Researcher: The target is a NifU family protein from a Nitrososphaeria archaeon: MNPISLRTGMRLEEAVEKAIEEYNKYRGAVAEAKLLSINGDEVLLEISGTLCHTCGFVDYLEDFVYEMERVTSDYVASLKNYEQVGDNKFTVKYEVKKVKF

The starting binder is a nanobody: QVQLQESGGGLVQAGGSLRLSCAASGRRFSRYYYGWYRQAPGKEREFVATILSFGRTYYADSVKGRFTISRDNAKNTVYLQMNSLKPEDTAVYYCAAVSPAAFVDIYDAEDMKYWGQGTQVTVSS

Backbone model:
Amino acid sequence: MNPISLRTGMRLEEAVEKAIEEYNKYRGAVAEAKLLSINGDEVLLEISGTLCHTCGFVDYLEDFVYEMERVTSDYVASLKNYEQVGDNKFTVKYEVKKVKF
Amino acid sequence: QVQLQESGGGLVQAGGSLRLSCAASGRRFSRYYYGWYRQAPGKEREFVATILSFGRTYYADSVKGRFTISRDNAKNTVYLQMNSLKPEDTAVYYCAAVSPAAFVDIYDAEDMKYWGQGTQVTVSS
Repeated sequence: MNPISLRTGMRLEEAVEKAIEEYNKYRGAVAEAKLLSINGDEVLLEISGTLCHTCGFVDYLEDFVYEMERVTSDYVASLKNYEQVGDNKFTVKYEVKKVKF
Repeated sequence: QVQLQESGGGLVQAGGSLRLSCAASGRRFSRYYYGWYRQAPGKEREFVATILSFGRTYYADSVKGRFTISRDNAKNTVYLQMNSLKPEDTAVYYCAAVSPAAFVDIYDAEDMKYWGQGTQVTVSS
């Protein structure tokens, strides 16, 4: 997929909401992301679905980082850690950095 | 699990051009971020350019408009096209890579995980 072209100056909350929207378009029951919190440079998501039963589940967790890359040039995210908190559910922490011009 | 090998360095006169290549081996080339860093004698390694998985690029101010980073996922290769070279560009240039799981700051060499051996670029007056 090609990057979605957006203007600089997007707020982090807007970028995160757009990245979650893109994340959820194509992953069906395998993975669905929900925003839990944004606190400073920390973004916390709940990602749930059948991904919890796959050997490649980390790719689904990393995919939020790539959706952020697609929707904004203002922030770069990284996967910080994750914890399985239910049968079909992860709590996932990402760190984001604002790109300075 | 990624091995990087730079090539294309050499001696060039000021105003000239060089293209550096970084051949990457290992799995998942397309999911890594890549960067070029450089180190002049007696100085710390400094950021030059970064390219993300979908091709978004970032540059140090000192090279903007003169250098272009690119990647070719089919050839597992990253490039740095260097135009309008200046004596101040003289350095060893290093290719570096990291996955997004470890990457925090696009400008910080300490966030990069895999490094090549470097290639010397010398720009004479």

How does it sit?

Modeller: Every structure and effect here is predicted, and none is measured. Numbering is sequential along each chain, with no antibody scheme.

In the binder's CDR1, Arg28 and Arg31 form salt bridges with an acidic patch on a target helix: Asp59, Glu62 and Asp63. CDR2 lies further along, around target Tyr66, Glu69 and Arg70. CDR3 reaches from the helix onto neighbouring strands, meeting target Val76, Leu79 and Lys97.

Researcher: What does G55K do in CDR2?

Modeller: Gly55 only grazes target Glu69. Predicted affinity is essentially unchanged, so the starting design remains the running best. Lysine also just brushes that glutamate, apparently gaining nothing from its charge.

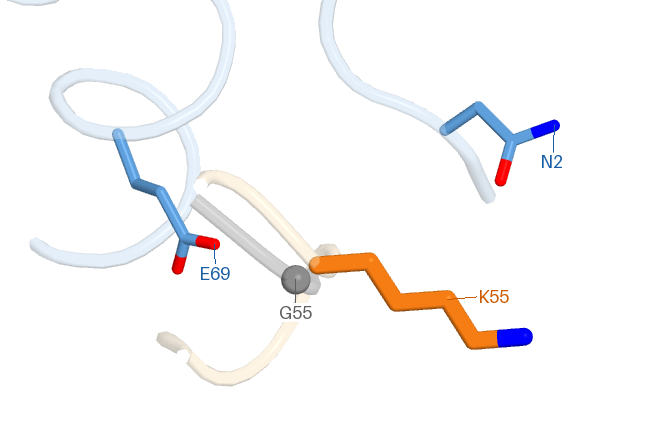
G55K near target Asn2 and Glu69, with the old side chain gray, the new one orange and target residues blue. In every panel, a dashed line is a polar contact in that particular model; only those that persist from model to model count as bonds in the text.

Researcher: And R56N, next door?

Modeller: Arg56 hydrogen-bonds to the backbone of target Glu69 and Thr72 and rests against Ser73. The predicted effect is neutral, and the mutation is not kept. Asparagine retains the bond to target Glu69 and lies against that residue, which may offset its shorter reach.

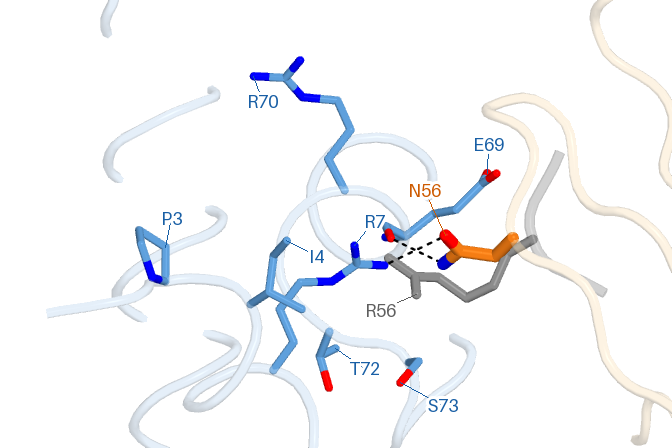
R56N with target Glu69, Arg70, Thr72 and Ser73.

Researcher: How about R31K/L52H?

Modeller: Arg31 bridges to target Glu62 and Asp63 and contacts Asp59 and Tyr66, while CDR2's Leu52 leans on target Glu69. The pair is expected to hurt greatly and is dropped. No reliable pose emerges, so contacts cannot show which mutation is responsible.

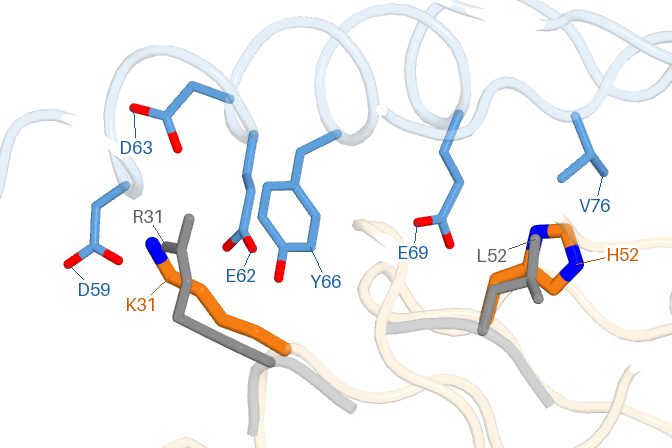
R31K/L52H with target Asp59, Glu62, Asp63, Tyr66 and Glu69.

Researcher: What about F54E/R56N?

Modeller: Phe54 in CDR2 sits against target Pro3, Tyr66, Glu69 and Arg70, and Arg56 bonds to the target backbone. Predicted affinity is lower, so the starting design stays. The placement is uncertain, but since R56N alone is neutral, the glutamate is the likely cause, perhaps through repulsion from target Glu69.

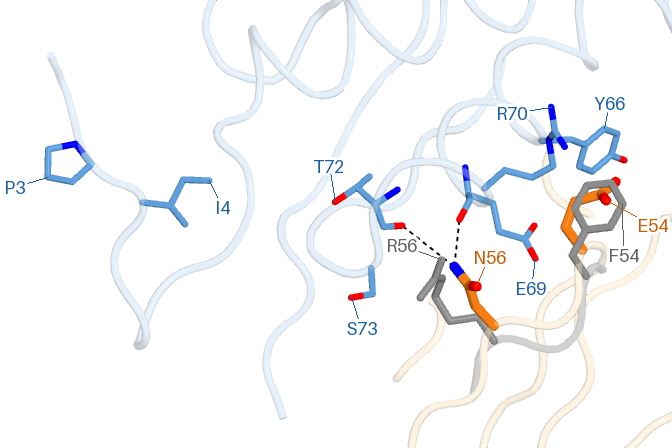
F54E/R56N with target Pro3, Tyr66, Glu69, Arg70 and Thr72.

Researcher: And F54L?

Modeller: This replaces the same ring on the target helix. It is predicted to boost binding and gives the new running best. Leucine loses target Pro3 but keeps Tyr66, Glu69 and Arg70, and binder Arg31 gains a hydrogen bond to target Tyr66. A smaller hydrophobic side chain may fit this surface more comfortably.

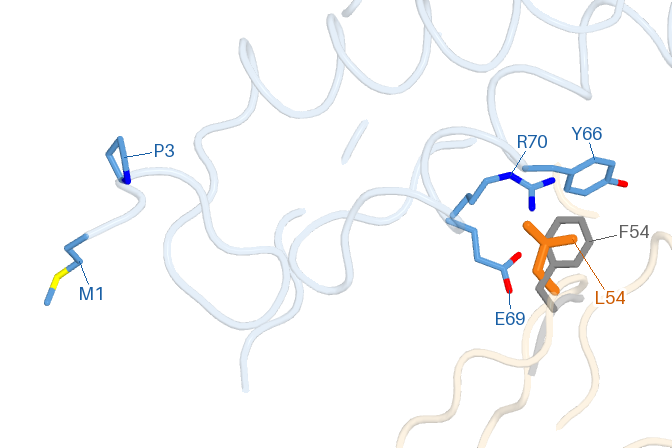
F54L with target Pro3, Tyr66, Glu69 and Arg70.

Researcher: What happens with P100Y/A101I in CDR3?

Modeller: Pro100 rests on target Tyr66, and Ala101 skims target Glu62 and Leu79. The predicted effect is strongly negative, and neither is kept. This design has no dependable pose. Two larger side chains might crowd the helix, but that is a guess.

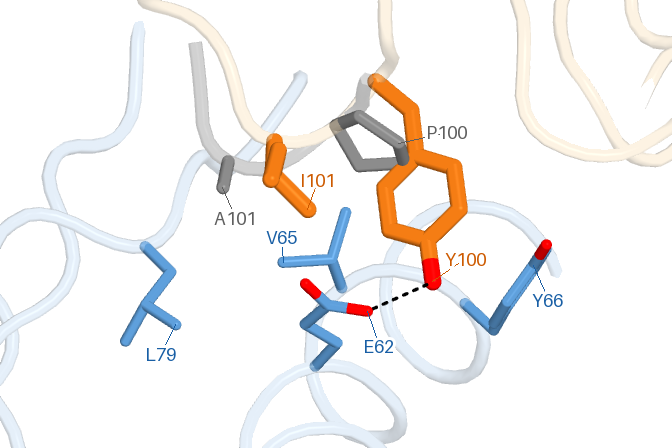
P100Y/A101I with target Glu62, Val65, Tyr66 and Leu79.

Researcher: And S53V/P100M?

Modeller: Ser53 in CDR2 and Pro100 both touch target Tyr66, and the serine's backbone bonds to target Glu69. Predicted affinity is much higher, making this the running best. Val53 preserves the serine's contacts, while Met100 spreads across target Glu62, Val65 and Tyr66. Binder Ala101 gains a backbone bond with target Leu79, and binder Phe47 meets target Phe101, although binder Arg31 loses target Tyr66. Better hydrophobic coverage of the helix is a plausible reason, but neither mutation can be credited alone.

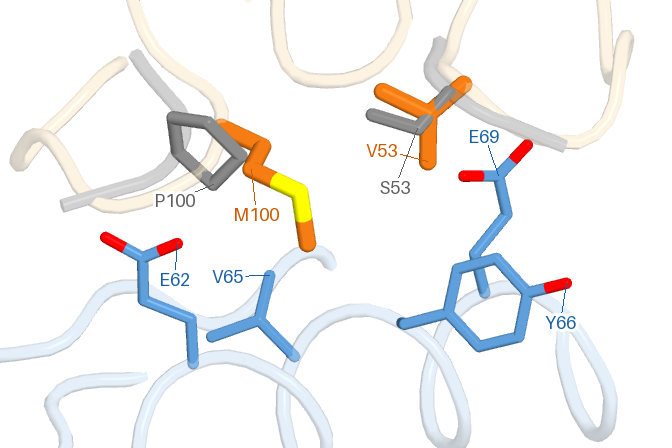
S53V/P100M with target Glu62, Val65, Tyr66 and Glu69.

Researcher: From there, what does L54T/R56N do?

Modeller: Leu54 covers target Tyr66, Glu69 and Arg70, and Arg56 now contacts target Glu69, Arg70, Thr72 and Ser73. The combination is predicted to diminish binding sharply and is discarded. Thr54 keeps leucine's partners and adds a hydrogen bond to target Glu69, but Asn56 holds only that glutamate's backbone. Binder Tyr33, Phe47 and Gly55 each lose a contact. Threonine may be too short and polar for this surface.

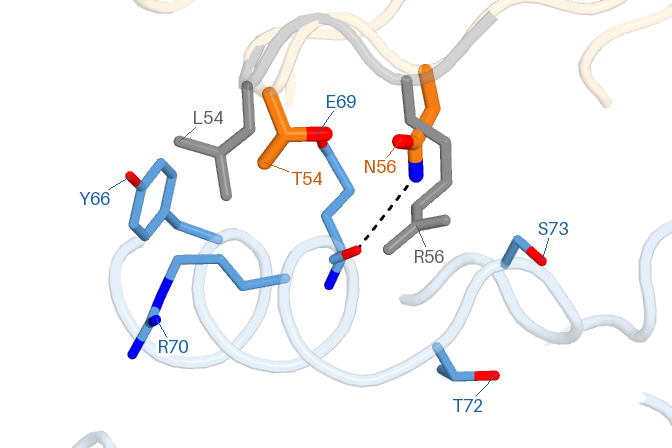
L54T/R56N with target Tyr66, Glu69, Arg70, Thr72 and Ser73.

Researcher: How does V53H fare?

Modeller: Val53 lies against target Tyr66, its backbone bonded to target Glu69. Histidine is expected to hurt considerably, so valine stays. The new residue keeps both contacts and adds a bond to the glutamate, while binder Arg56 and Phe47 lose contacts. The ring may displace its neighbours at a cost the extra bond cannot repay.

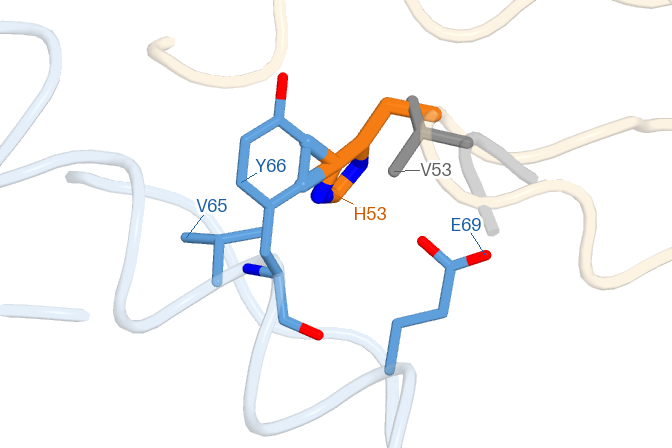
V53H with target Val65, Tyr66 and Glu69.

Researcher: And V104I in CDR3?

Modeller: Val104 lightly touches target Val76, Ser78 and Lys97. Predicted affinity hardly moves, and the running best stands. Isoleucine settles against target Lys97 while binder Tyr33 loses target Val76, possibly an even trade.

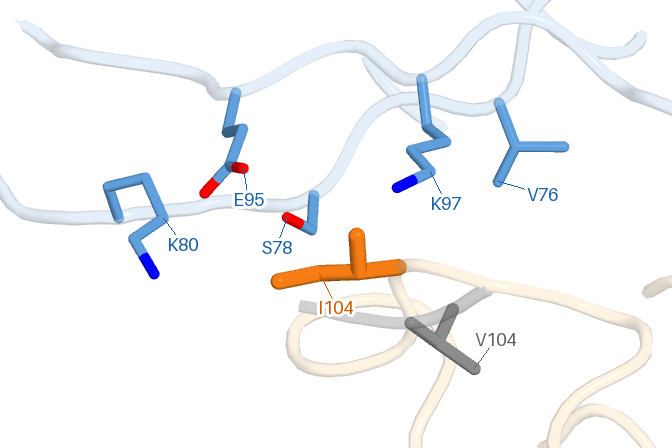
V104I with target Val76, Ser78 and Lys97.

Researcher: What about R31K alone?

Modeller: Arg31 forms salt bridges with target Glu62 and Asp63 and bonds to the backbone of Asp59. The predicted effect is negative, so arginine is retained. Lysine pairs with target Asp59 and Glu62 but loses Asp63 and the backbone bond, and binder Ala101 loses its bond to target Leu79. Arginine's broad guanidinium group probably serves more acceptors at once.

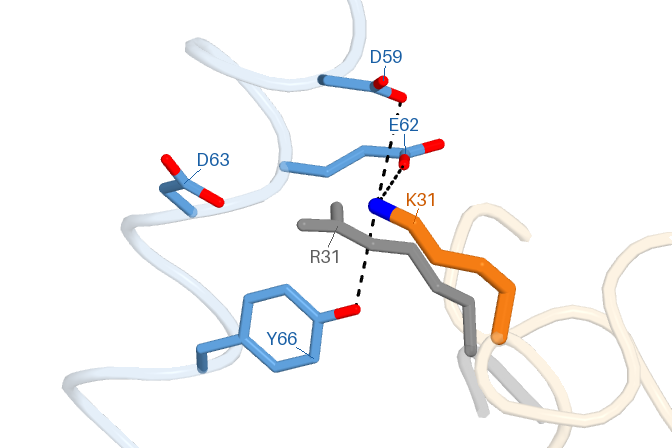
R31K with target Asp59, Glu62, Asp63 and Tyr66.

Researcher: And L54V/F103P?

Modeller: Leu54 sits on the target helix, and CDR3's Phe103 on target Glu95 and Lys97. Predicted affinity is far lower, and both are dropped. Val54 keeps leucine's partners, but Pro103 only grazes target Ser78 and Glu95, and the backbones of binder Gly55 and Arg56 lose bonds to target Glu69. Either valine's shorter reach or proline's rigidity could be responsible.

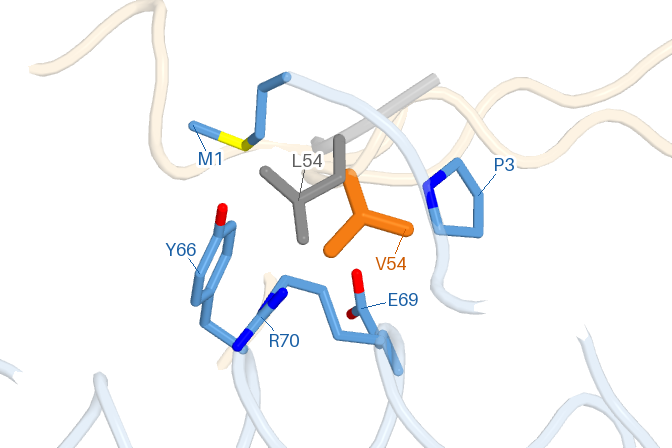
L54V with target Tyr66, Glu69 and Arg70.

Researcher: What does Y107R do?

Modeller: Tyr107 in CDR3 lies along the target's tail, on Val99, Lys100 and Phe101. No real change in binding is predicted, so tyrosine stays. Arginine exchanges that packing for a hydrogen bond to the backbone of target Lys100, suggesting a tolerant edge of the interface.

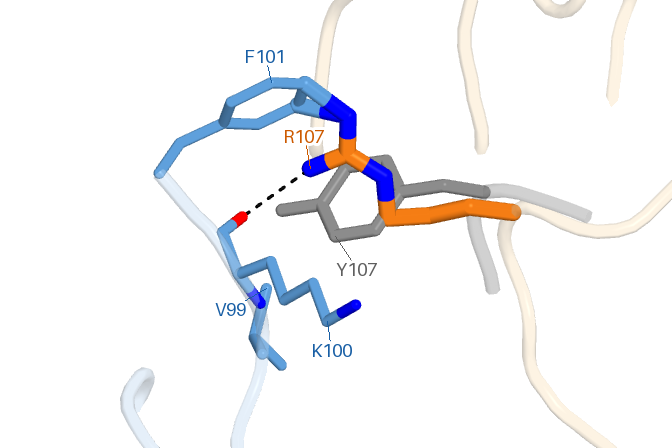
Y107R with target Val99, Lys100 and Phe101.

Researcher: And R56N alone on this running best?

Modeller: Arg56 still contacts target Glu69, Arg70, Thr72 and Ser73. Here the mutation is expected to help, and it is carried forward. Asn56 engages only target Glu69, through packing and hydrogen bonds. The contacts do not clearly explain the gain, and its earlier neutrality suggests that it depends on the surrounding residues. The result also points to threonine as the liability in L54T/R56N.

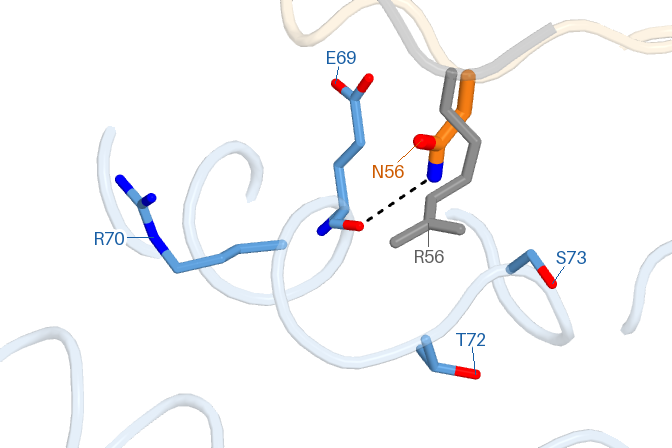
R56N beside target Glu69, Arg70, Thr72 and Ser73.

Researcher: How about G55P?

Modeller: The backbone of Gly55 now bonds to target Glu69. Proline is predicted to diminish binding severely and is not kept. No trustworthy pose results. Since lysine is tolerated here in the starting design, the likely problem is proline's missing amide hydrogen or its constrained backbone.

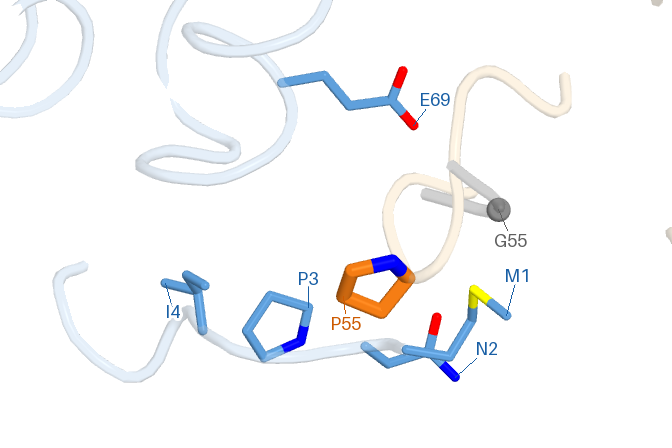
G55P laid onto the earlier design's pose, with target Asn2, Pro3 and Glu69.

Researcher: And F103L?

Modeller: In the running best, Phe103 merely skims target Val76 and Ser78. The predicted effect is positive, and leucine is kept. It makes only light contact with target Val76, Ala77 and Ser78, while binder Arg28 loses its salt bridge to target Glu62, so the contacts leave the gain unexplained.

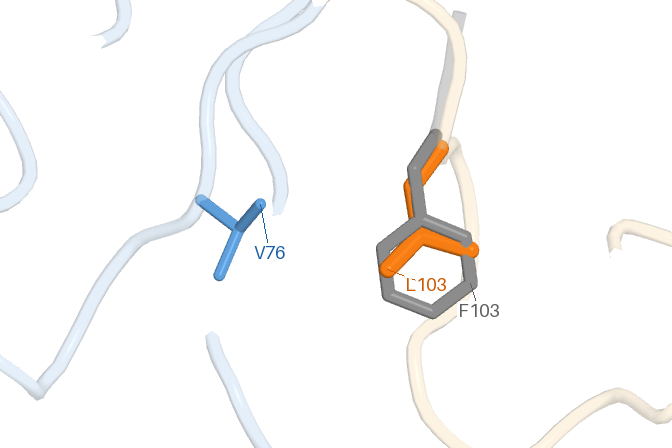
F103L with target Val76.

Researcher: Which design is best overall?

Modeller: The one carrying S53V/L54 in CDR2 alongside Asn56, Met100 and Leu103, or in full S53V/F54L/R56N/P100M/F103L. Its interface is confidently modelled, and its predicted affinity is far higher than the starting design's: QVQLQESGGGLVQAGGSLRLSCAASGRRFSRYYYGWYRQAPGKEREFVATILVLGNTYYADSVKGRFTISRDNAKNTVYLQMNSLKPEDTAVYYCAAVSMAALVDIYDAEDMKYWGQGTQVTVSS

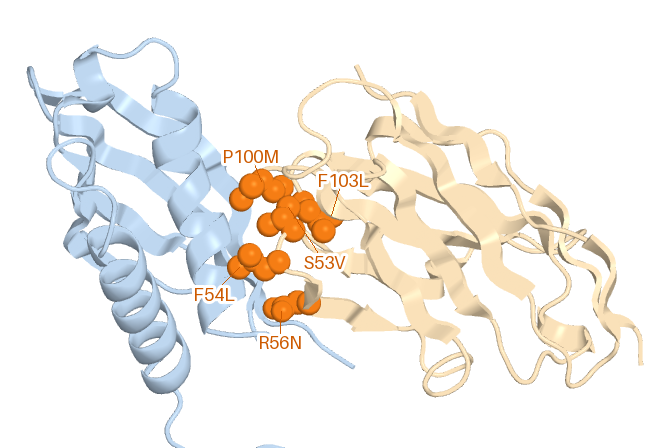
The whole final complex, with the target pale blue, the binder pale orange and side chains that differ from the start as orange spheres.

Researcher: What does this target want from a binder?

Modeller: The predictions favor aliphatic side chains on the helix around target Val65 and Tyr66: leucine at binder position 54, and valine at 53 together with methionine at 100. They favor arginine over lysine at 31, facing the acidic patch, and a CDR2 backbone free to hydrogen-bond to target Glu69, with Asn56 once those aliphatic residues are present. In CDR3, Ala101 bonds to the backbone of target Leu79, leucine is preferred at 103, and 104 and 107 allow some latitude.

They disfavor glutamate or threonine at binder position 54, histidine at 53 and proline at 55, as well as the pairs R31K/L52H, P100Y/A101I and L54V/F103P. At 53 and 54, hydrophobic fit appears to matter more than an extra hydrogen bond to target Glu69.